The target is a bacterial protein of the nuclear transport factor 2 family, or possibly one domain of it. Its site combines a helix bearing charged and aromatic side chains with neighboring strands and loops. The binder is a helical minibinder of 88 residues.

Target sequence: MTANTGDFSSIDAIIAAVYDGISGPPGRKRDWEWERSLFYPGARLIPTSKPGKSGDLAPQMLDLDGFIARVEPYFAENGFYEKEVARRVEQFGQIAHVWSTYESRHNPDDPEPFMRGINSIQLFNDGRRWWIVSIYWQQESDVDPISEKYLPTAR

Starting binder: GPLTRAEIRRKARRVVRDHRPQLEAAAASGDLARLIATADNAMWMEYNIDLDDLSDDDFALVLATVRISLGLPPGDDPEERARARRRR

Structure prediction before any mutation:
Amino acid sequence: MTANTGDFSSIDAIIAAVYDGISGPPGRKRDWEWERSLFYPGARLIPTSKPGKSGDLAPQMLDLDGFIARVEPYFAENGFYEKEVARRVEQFGQIAHVWSTYESRHNPDDPEPFMRGINSIQLFNDGRRWWIVSIYWQQESDVDPISEKYLPTAR
Amino acid sequence: GPLTRAEIRRKARRVVRDHRPQLEAAAASGDLARLIATADNAMWMEYNIDLDDLSDDDFALVLATVRISLGLPPGDDPEERARARRRR
């Protein structure tokens, strides 16, 4: 089996790849081997969720296998297309942080997303390519609307 | 802030609106654990609510809301709910 040989020498490339890798029509099995190749060994995918009575969001510290197990049943029955719509980047040497605003749609032609949020993405460059070290995210909600500075400029 | 019961009910109704065929199929199967899992997948992906994190009362509210929105009785067998919650 051939490993992912994409050119990930740029931050743009690896960010586009991670969003493309989870997108697809209902029932399409994603190429999890290709998706895995974007992540540094030991990387974490960390959604937040809202506990019931406590009300406090808490991170769920998943590895890639844990993330796959959580999303595959949803992807089996639903279209899911996610894209970045705005980005802020901080870089120093071999590390970078991308504050990535995403939109998610059930069909690529839907005029409005069904959800939005912020991915806080930590990246590492090993001298040959960028790697994802973690993705930590929160979905927009009525109590936590996305600040306008993290949205695309008005069109 | 903590989830209100009105928010939970509203989001559960939206899940039924947007995922009716899948939820109808799960309900028709007679497998309560499948119905719970189908609702949980959508609640987690779309509204950032993990049903495993809800109190028993709020979990029961989600399930009742889903059933009512599908035109079914709300169900009131706590032991069956608890068993199905553990199995999924």

Every structure and outcome here is computed, not measured. Each design adds substitutions to the reference, the best binder so far, which is initially the starting sequence. Substitutions always refer to the binder.

What does P2F/R10P/E46D do?

Prediction: It improves binding and becomes the reference. Binder Asp46, shorter than glutamate, keeps the hydrogen bonds to target Tyr74 and His106 and adds one from its backbone to Gln139. Binder Phe2 reaches target Leu57, while Pro10 gives up a salt bridge to target Asp142. The pose also shifts, so no single substitution can take the credit.

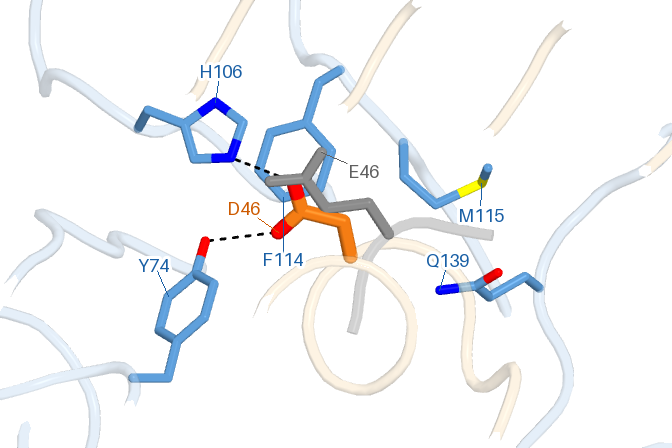
E46D near target Tyr74, His106, Phe114 and Gln139, with the old side chain gray, the new one orange and target residues blue. Throughout, dashed lines are the polar contacts of just the one model drawn; the description keeps to bonds found in a majority of the models.

How does E7L/D40P/Y47F fare?

Prediction: It scores far below the reference, with no reliable pose. Leu7 removes a possible repulsion with target Asp142, and Phe47 keeps the ring that meets target Met115. Pro40 is the likeliest culprit, since it cannot form the aspartate's salt bridge to target Arg70 and may distort the binder's second helix.

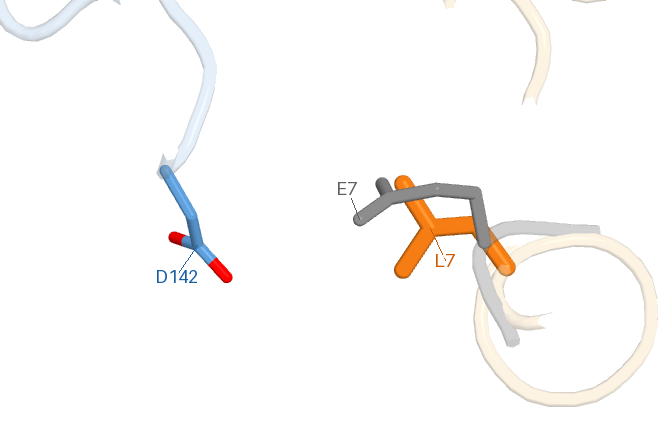
E7L near target Asp142, with the variant overlaid on the earlier pose.

What happens with D18N/W44F/N48W?

Prediction: The complex is greatly destabilized, and its arrangement is uncertain. In the reference, binder Trp44 nestles among target Leu62, Phe67, Arg70 and Val71 and hydrogen-bonds to Gln60, which phenylalanine's smaller ring cannot do. Trp48 puts bulk where asparagine bonded to target Trp137, and Asn18 removes a charge beside target His106. Any of these could contribute.

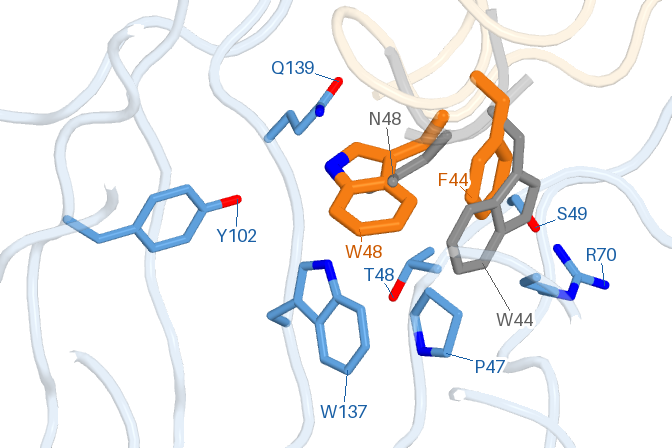
N48W and W44F with target Pro47, Arg70, Trp137 and Gln139.

What is the effect of N41I/D46E?

Prediction: Binding is much weaker. Binder Ile41 lies closer against target Pro73 and Tyr74 than asparagine did, but Glu46 loses the hydrogen bonds to Tyr74 and His106. Glutamate made those bonds in the starting design, so its extra length may be awkward only in this pose or alongside Ile41.

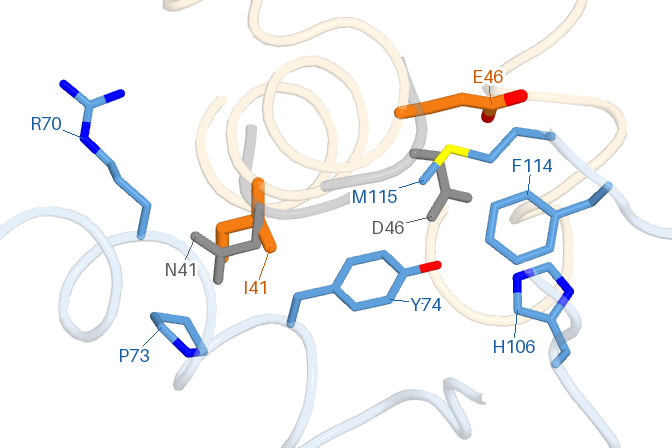
D46E and N41I with target Pro73, Tyr74, His106 and Phe114.

Where does D40T/D46M/Y47N/D53M land?

Prediction: Far below the reference, without a dependable pose. Binder Thr40 has no charge to pair with target Arg70, Met46 replaces a short polar group beside target Tyr74 and His106, and Asn47 removes the ring against target Met115. Asp53 only brushed the target, so its replacement is a less obvious suspect.

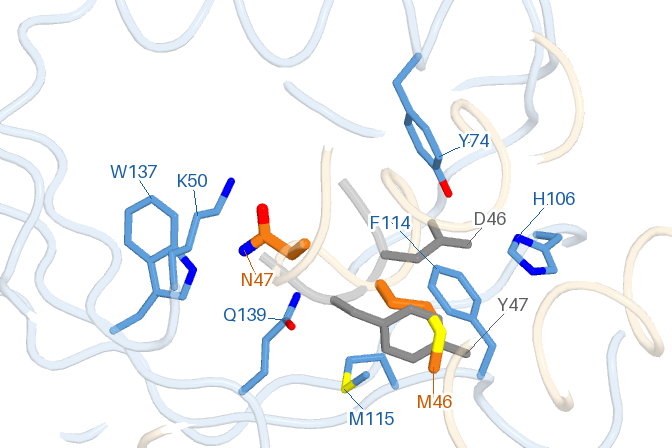
D46M and Y47N with target Tyr74, His106, Phe114 and Met115.

And H19P/N41M/D50E?

Prediction: Binding is severely impaired, and no clear pose emerges. Proline may disrupt the binder's first helix, and it removes a histidine that touches target Tyr74 and His106 and bonds to Asn78. Met41 adds bulk near the target helix, while Glu50 lengthens an acid already paired with target Arg70.

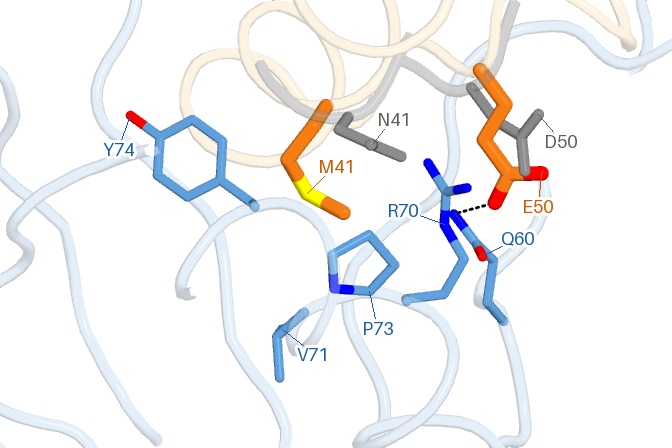
N41M and D50E with target Gln60, Arg70, Pro73 and Tyr74.

What comes of F2P/D46V?

Prediction: The complex is stabilized, and this becomes the reference. Both positions actually lose contact: binder Pro2 leaves target Leu57, and Val46 drops the aspartate's hydrogen bonds, only grazing target Phe114, Met115 and Gln139. The gain may lie nearby, as binder Arg14 now bonds to the backbone of target Phe114, Asp18 rests against its ring, and His19 bonds to target Tyr74. A small, uncharged residue at 46 perhaps lets the first helix settle there.

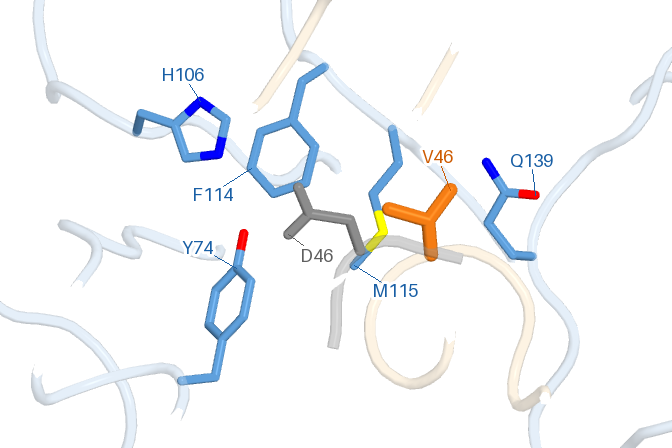
D46V with target Tyr74, His106, Phe114, Met115 and Gln139.

How does G1Y/P2E/D50K/D53A compare?

Prediction: It scores well below the reference. Binder Lys50 turns a salt bridge with target Arg70 into a meeting of positive charges, a plausible main cause, and binder Asn41 also loses its hydrogen bond to that arginine. Tyr1 and Glu2 find no lasting partner, though Ala53 makes a backbone bond to target Lys53.

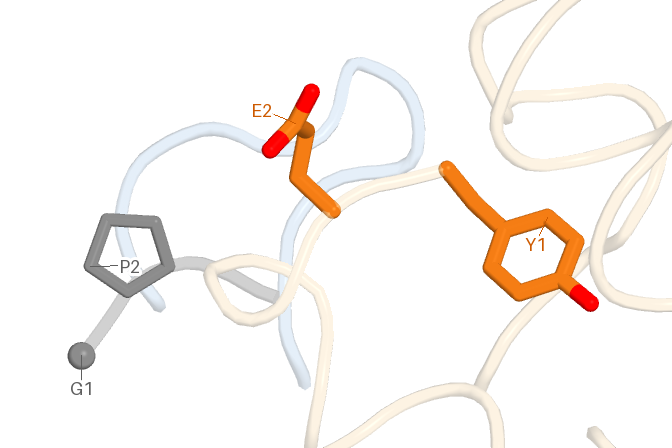
G1Y and P2E, with the old binder overlaid on the new pose and no target residue close enough to draw.

What about D18H/G75Y?

Prediction: Binding is essentially unchanged, and the reference stays. Binder His18 lies against target Phe114 as aspartate did, with a backbone hydrogen bond to His106 that needs no particular side chain. Position 75 has no lasting target contact as either glycine or tyrosine.

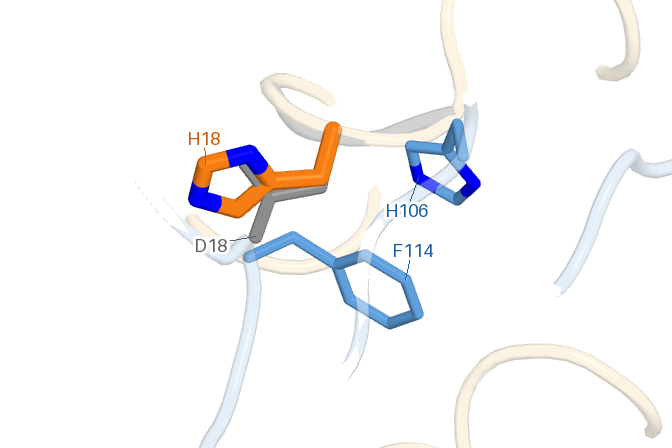
D18H with target His106 and Phe114.

What does L3N/N41V/N48L/D50L do?

Prediction: It strongly destabilizes the complex, leaving no trustworthy pose. Binder Val41 and Leu50 cannot supply the hydrogen bond and salt bridge that held target Arg70. Leu48 makes the contact with target Pro47 and Ser49 greasier, and Asn3 replaces the leucine against target Lys50. Stripping polar partners from the arginine probably costs the most.

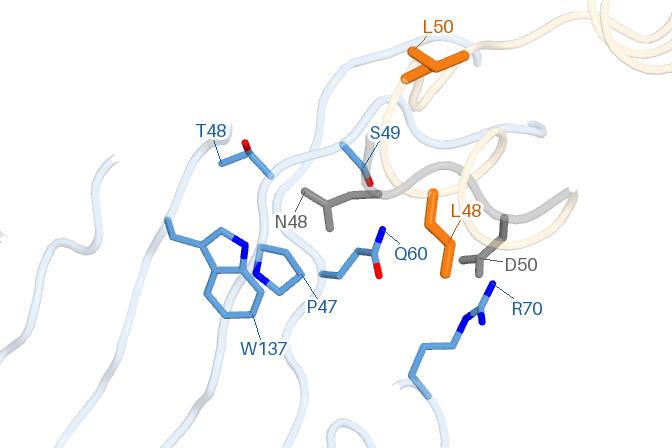
N48L and D50L near target Pro47, Ser49, Gln60 and Arg70, with the variant overlaid on the earlier pose.

How does R34K/M45F/N48L/D53S score?

Prediction: Below the reference. Binder Phe45 keeps methionine's contacts with target Val71, Tyr74, Phe80 and Met115 and also reaches Phe75. However, Leu48 loses backbone bonds to target Ser49 and Gln60, and binder Asn41 lets go of target Arg70. Lys34 and Ser53 shed only faint contacts. The rigid ring may fill the pocket at the expense of neighboring hydrogen bonds, though Leu48 could equally be responsible.

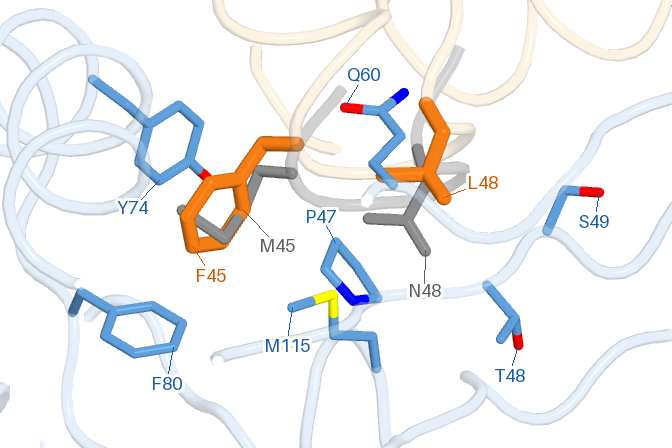
M45F and N48L with target Ser49, Gln60, Tyr74, Phe80 and Met115.

What follows from L3W/M45Q/V46L?

Prediction: Binding is weaker. Binder Gln45 still touches target Tyr74 and Phe80 but loses Val71 and Met115, suggesting that an amide suits this hydrophobic pocket poorly. Leu46 presses against target Phe114 while binder Asp18 loses that ring, possibly through crowding. Trp3 meets target Lys50 just as leucine did.

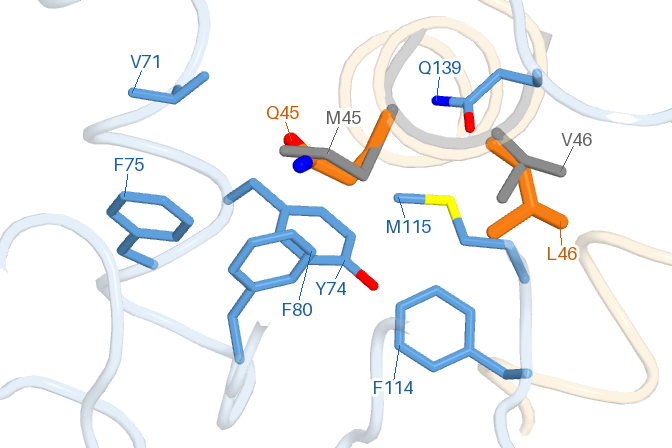
M45Q and V46L with target Val71, Tyr74, Phe80, Phe114 and Met115.

What happens with R14F/H19Y/R34Y/D40W?

Prediction: Binding is heavily impaired, and the pose is unresolved. Large aromatics replace binder Arg14, which bonded to the backbone of target Phe114, His19, which bonded to target Tyr74, and Asp40, which paired with target Arg70. Arg34 only skimmed target Glu77. Added bulk apparently cannot stand in for these directional polar interactions.

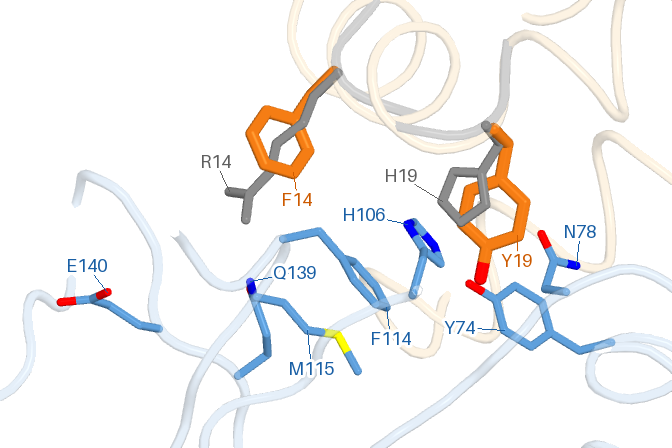
H19Y and R14F near target Tyr74, His106 and Phe114, with the variant overlaid on the earlier pose.

Where does L3W/R14I/Q22R/M45V rank?

Prediction: It scores below the reference. Binder Val45, like glutamine before it, misses target Val71 and Met115, probably for lack of reach. Ile14 cannot bond to the backbone of target Phe114. Arg22 stays beside target Glu77 but loses glutamine's hydrogen bond and forms no salt bridge, while Trp3 only brushes target Lys50 and Pro51.

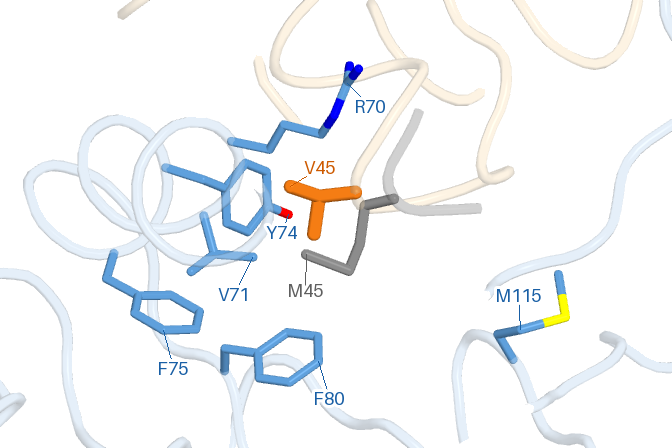
M45V with target Val71, Tyr74, Phe80 and Met115.

What is the effect of A37S/Y47F/F59L?

Prediction: Binding improves, making this the reference. The contacts do not explain why: binder positions 37 and 59 have no lasting target contact, and Phe47 grazes target Ser49 just as tyrosine did. Y47F also appeared alongside D40P, so it was probably not the main problem there.

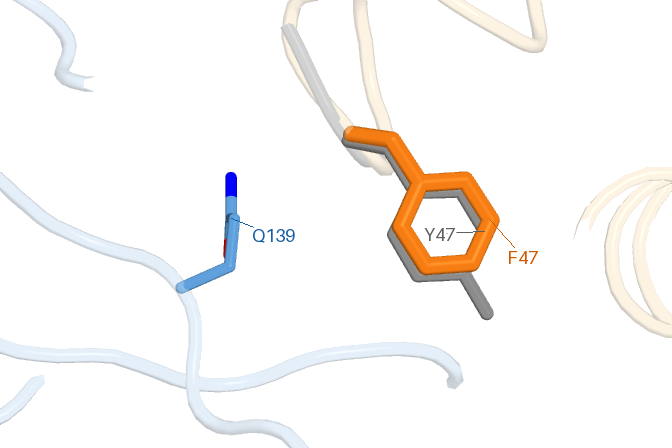
Y47F with target Gln139.

How does L3I/P10R/D18H/S69G fare?

Prediction: The complex is stabilized, and this becomes the reference. Binder His18 matches aspartate's contacts with target His106 and Phe114. Ile3 leaves target Lys50, binder Ile49 gains contact with target Pro51, and Arg10 and Gly69 have no steady partner. Removing proline from the first helix may help the fold, but the contacts offer no clear cause.

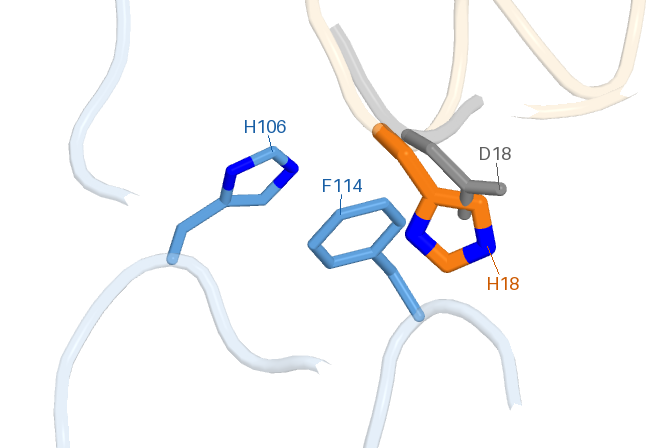
D18H beside target His106 and Phe114.

What does D40L/N41Q do?

Prediction: Binding is far weaker. Binder Leu40 loses the salt bridge to target Arg70, and Gln41 still touches target Pro73 and Tyr74 but no longer bonds to the arginine. Binder Gln22 and Thr38 also lose contacts with target Glu77, and a new salt bridge from binder Arg34 to that residue evidently does not compensate.

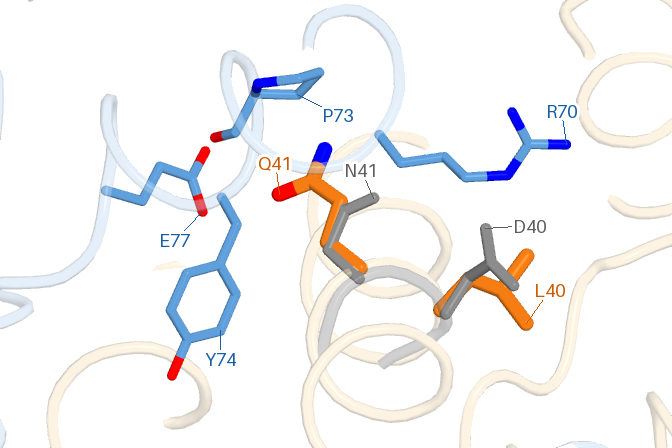
N41Q and D40L with target Arg70, Pro73, Tyr74 and Glu77.

The best design overall is the one made by L3I/P10R/D18H/S69G. It differs from the start by L3I/D18H/A37S/E46V/Y47F/F59L/S69G and is predicted to bind far more strongly, with a confidently modelled interface.

Final binder: GPITRAEIRRKARRVVRHHRPQLEAAAASGDLARLISTADNAMWMVFNIDLDDLSDDDLALVLATVRIGLGLPPGDDPEERARARRRR

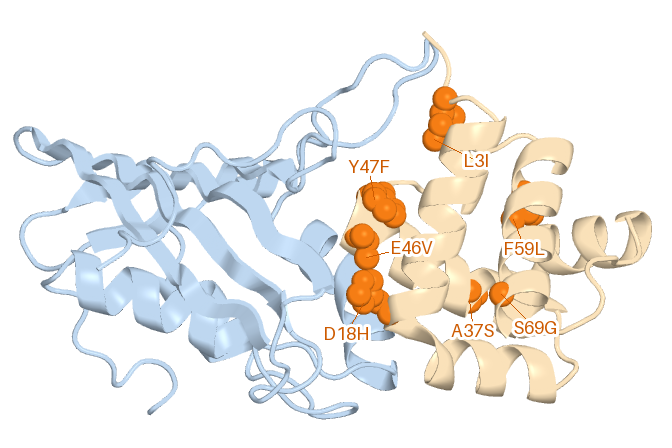
The whole final complex, with the target pale blue, the binder pale orange and side chains that differ from the start as orange spheres.

The predictions favor a binder that surrounds target Arg70 with short polar side chains: Asp40 and Asp50 for salt bridges, and Asn41 for a hydrogen bond. Every design altering one of these scores far lower, though always with other substitutions present. Beside them, the target's hydrophobic patch appears to want the large ring of Trp44 against Pro47 and Val71, and the long, flexible Met45 among Val71, Tyr74, Phe80 and Met115. Binder position 46 fares best with a compact side chain, valine in the final design, next to target Phe114.

Around that core, the predictions favor polar binder residues: Arg14 at the backbone of target Phe114, His19 at Tyr74 and His106, Gln22 and Thr38 at Glu77, and Asn48 at the Ser49 loop. Position 18 accepts aspartate or histidine. They argue against positive charge facing target Arg70, proline at helical contact positions, and hydrophobic bulk in place of these polar side chains.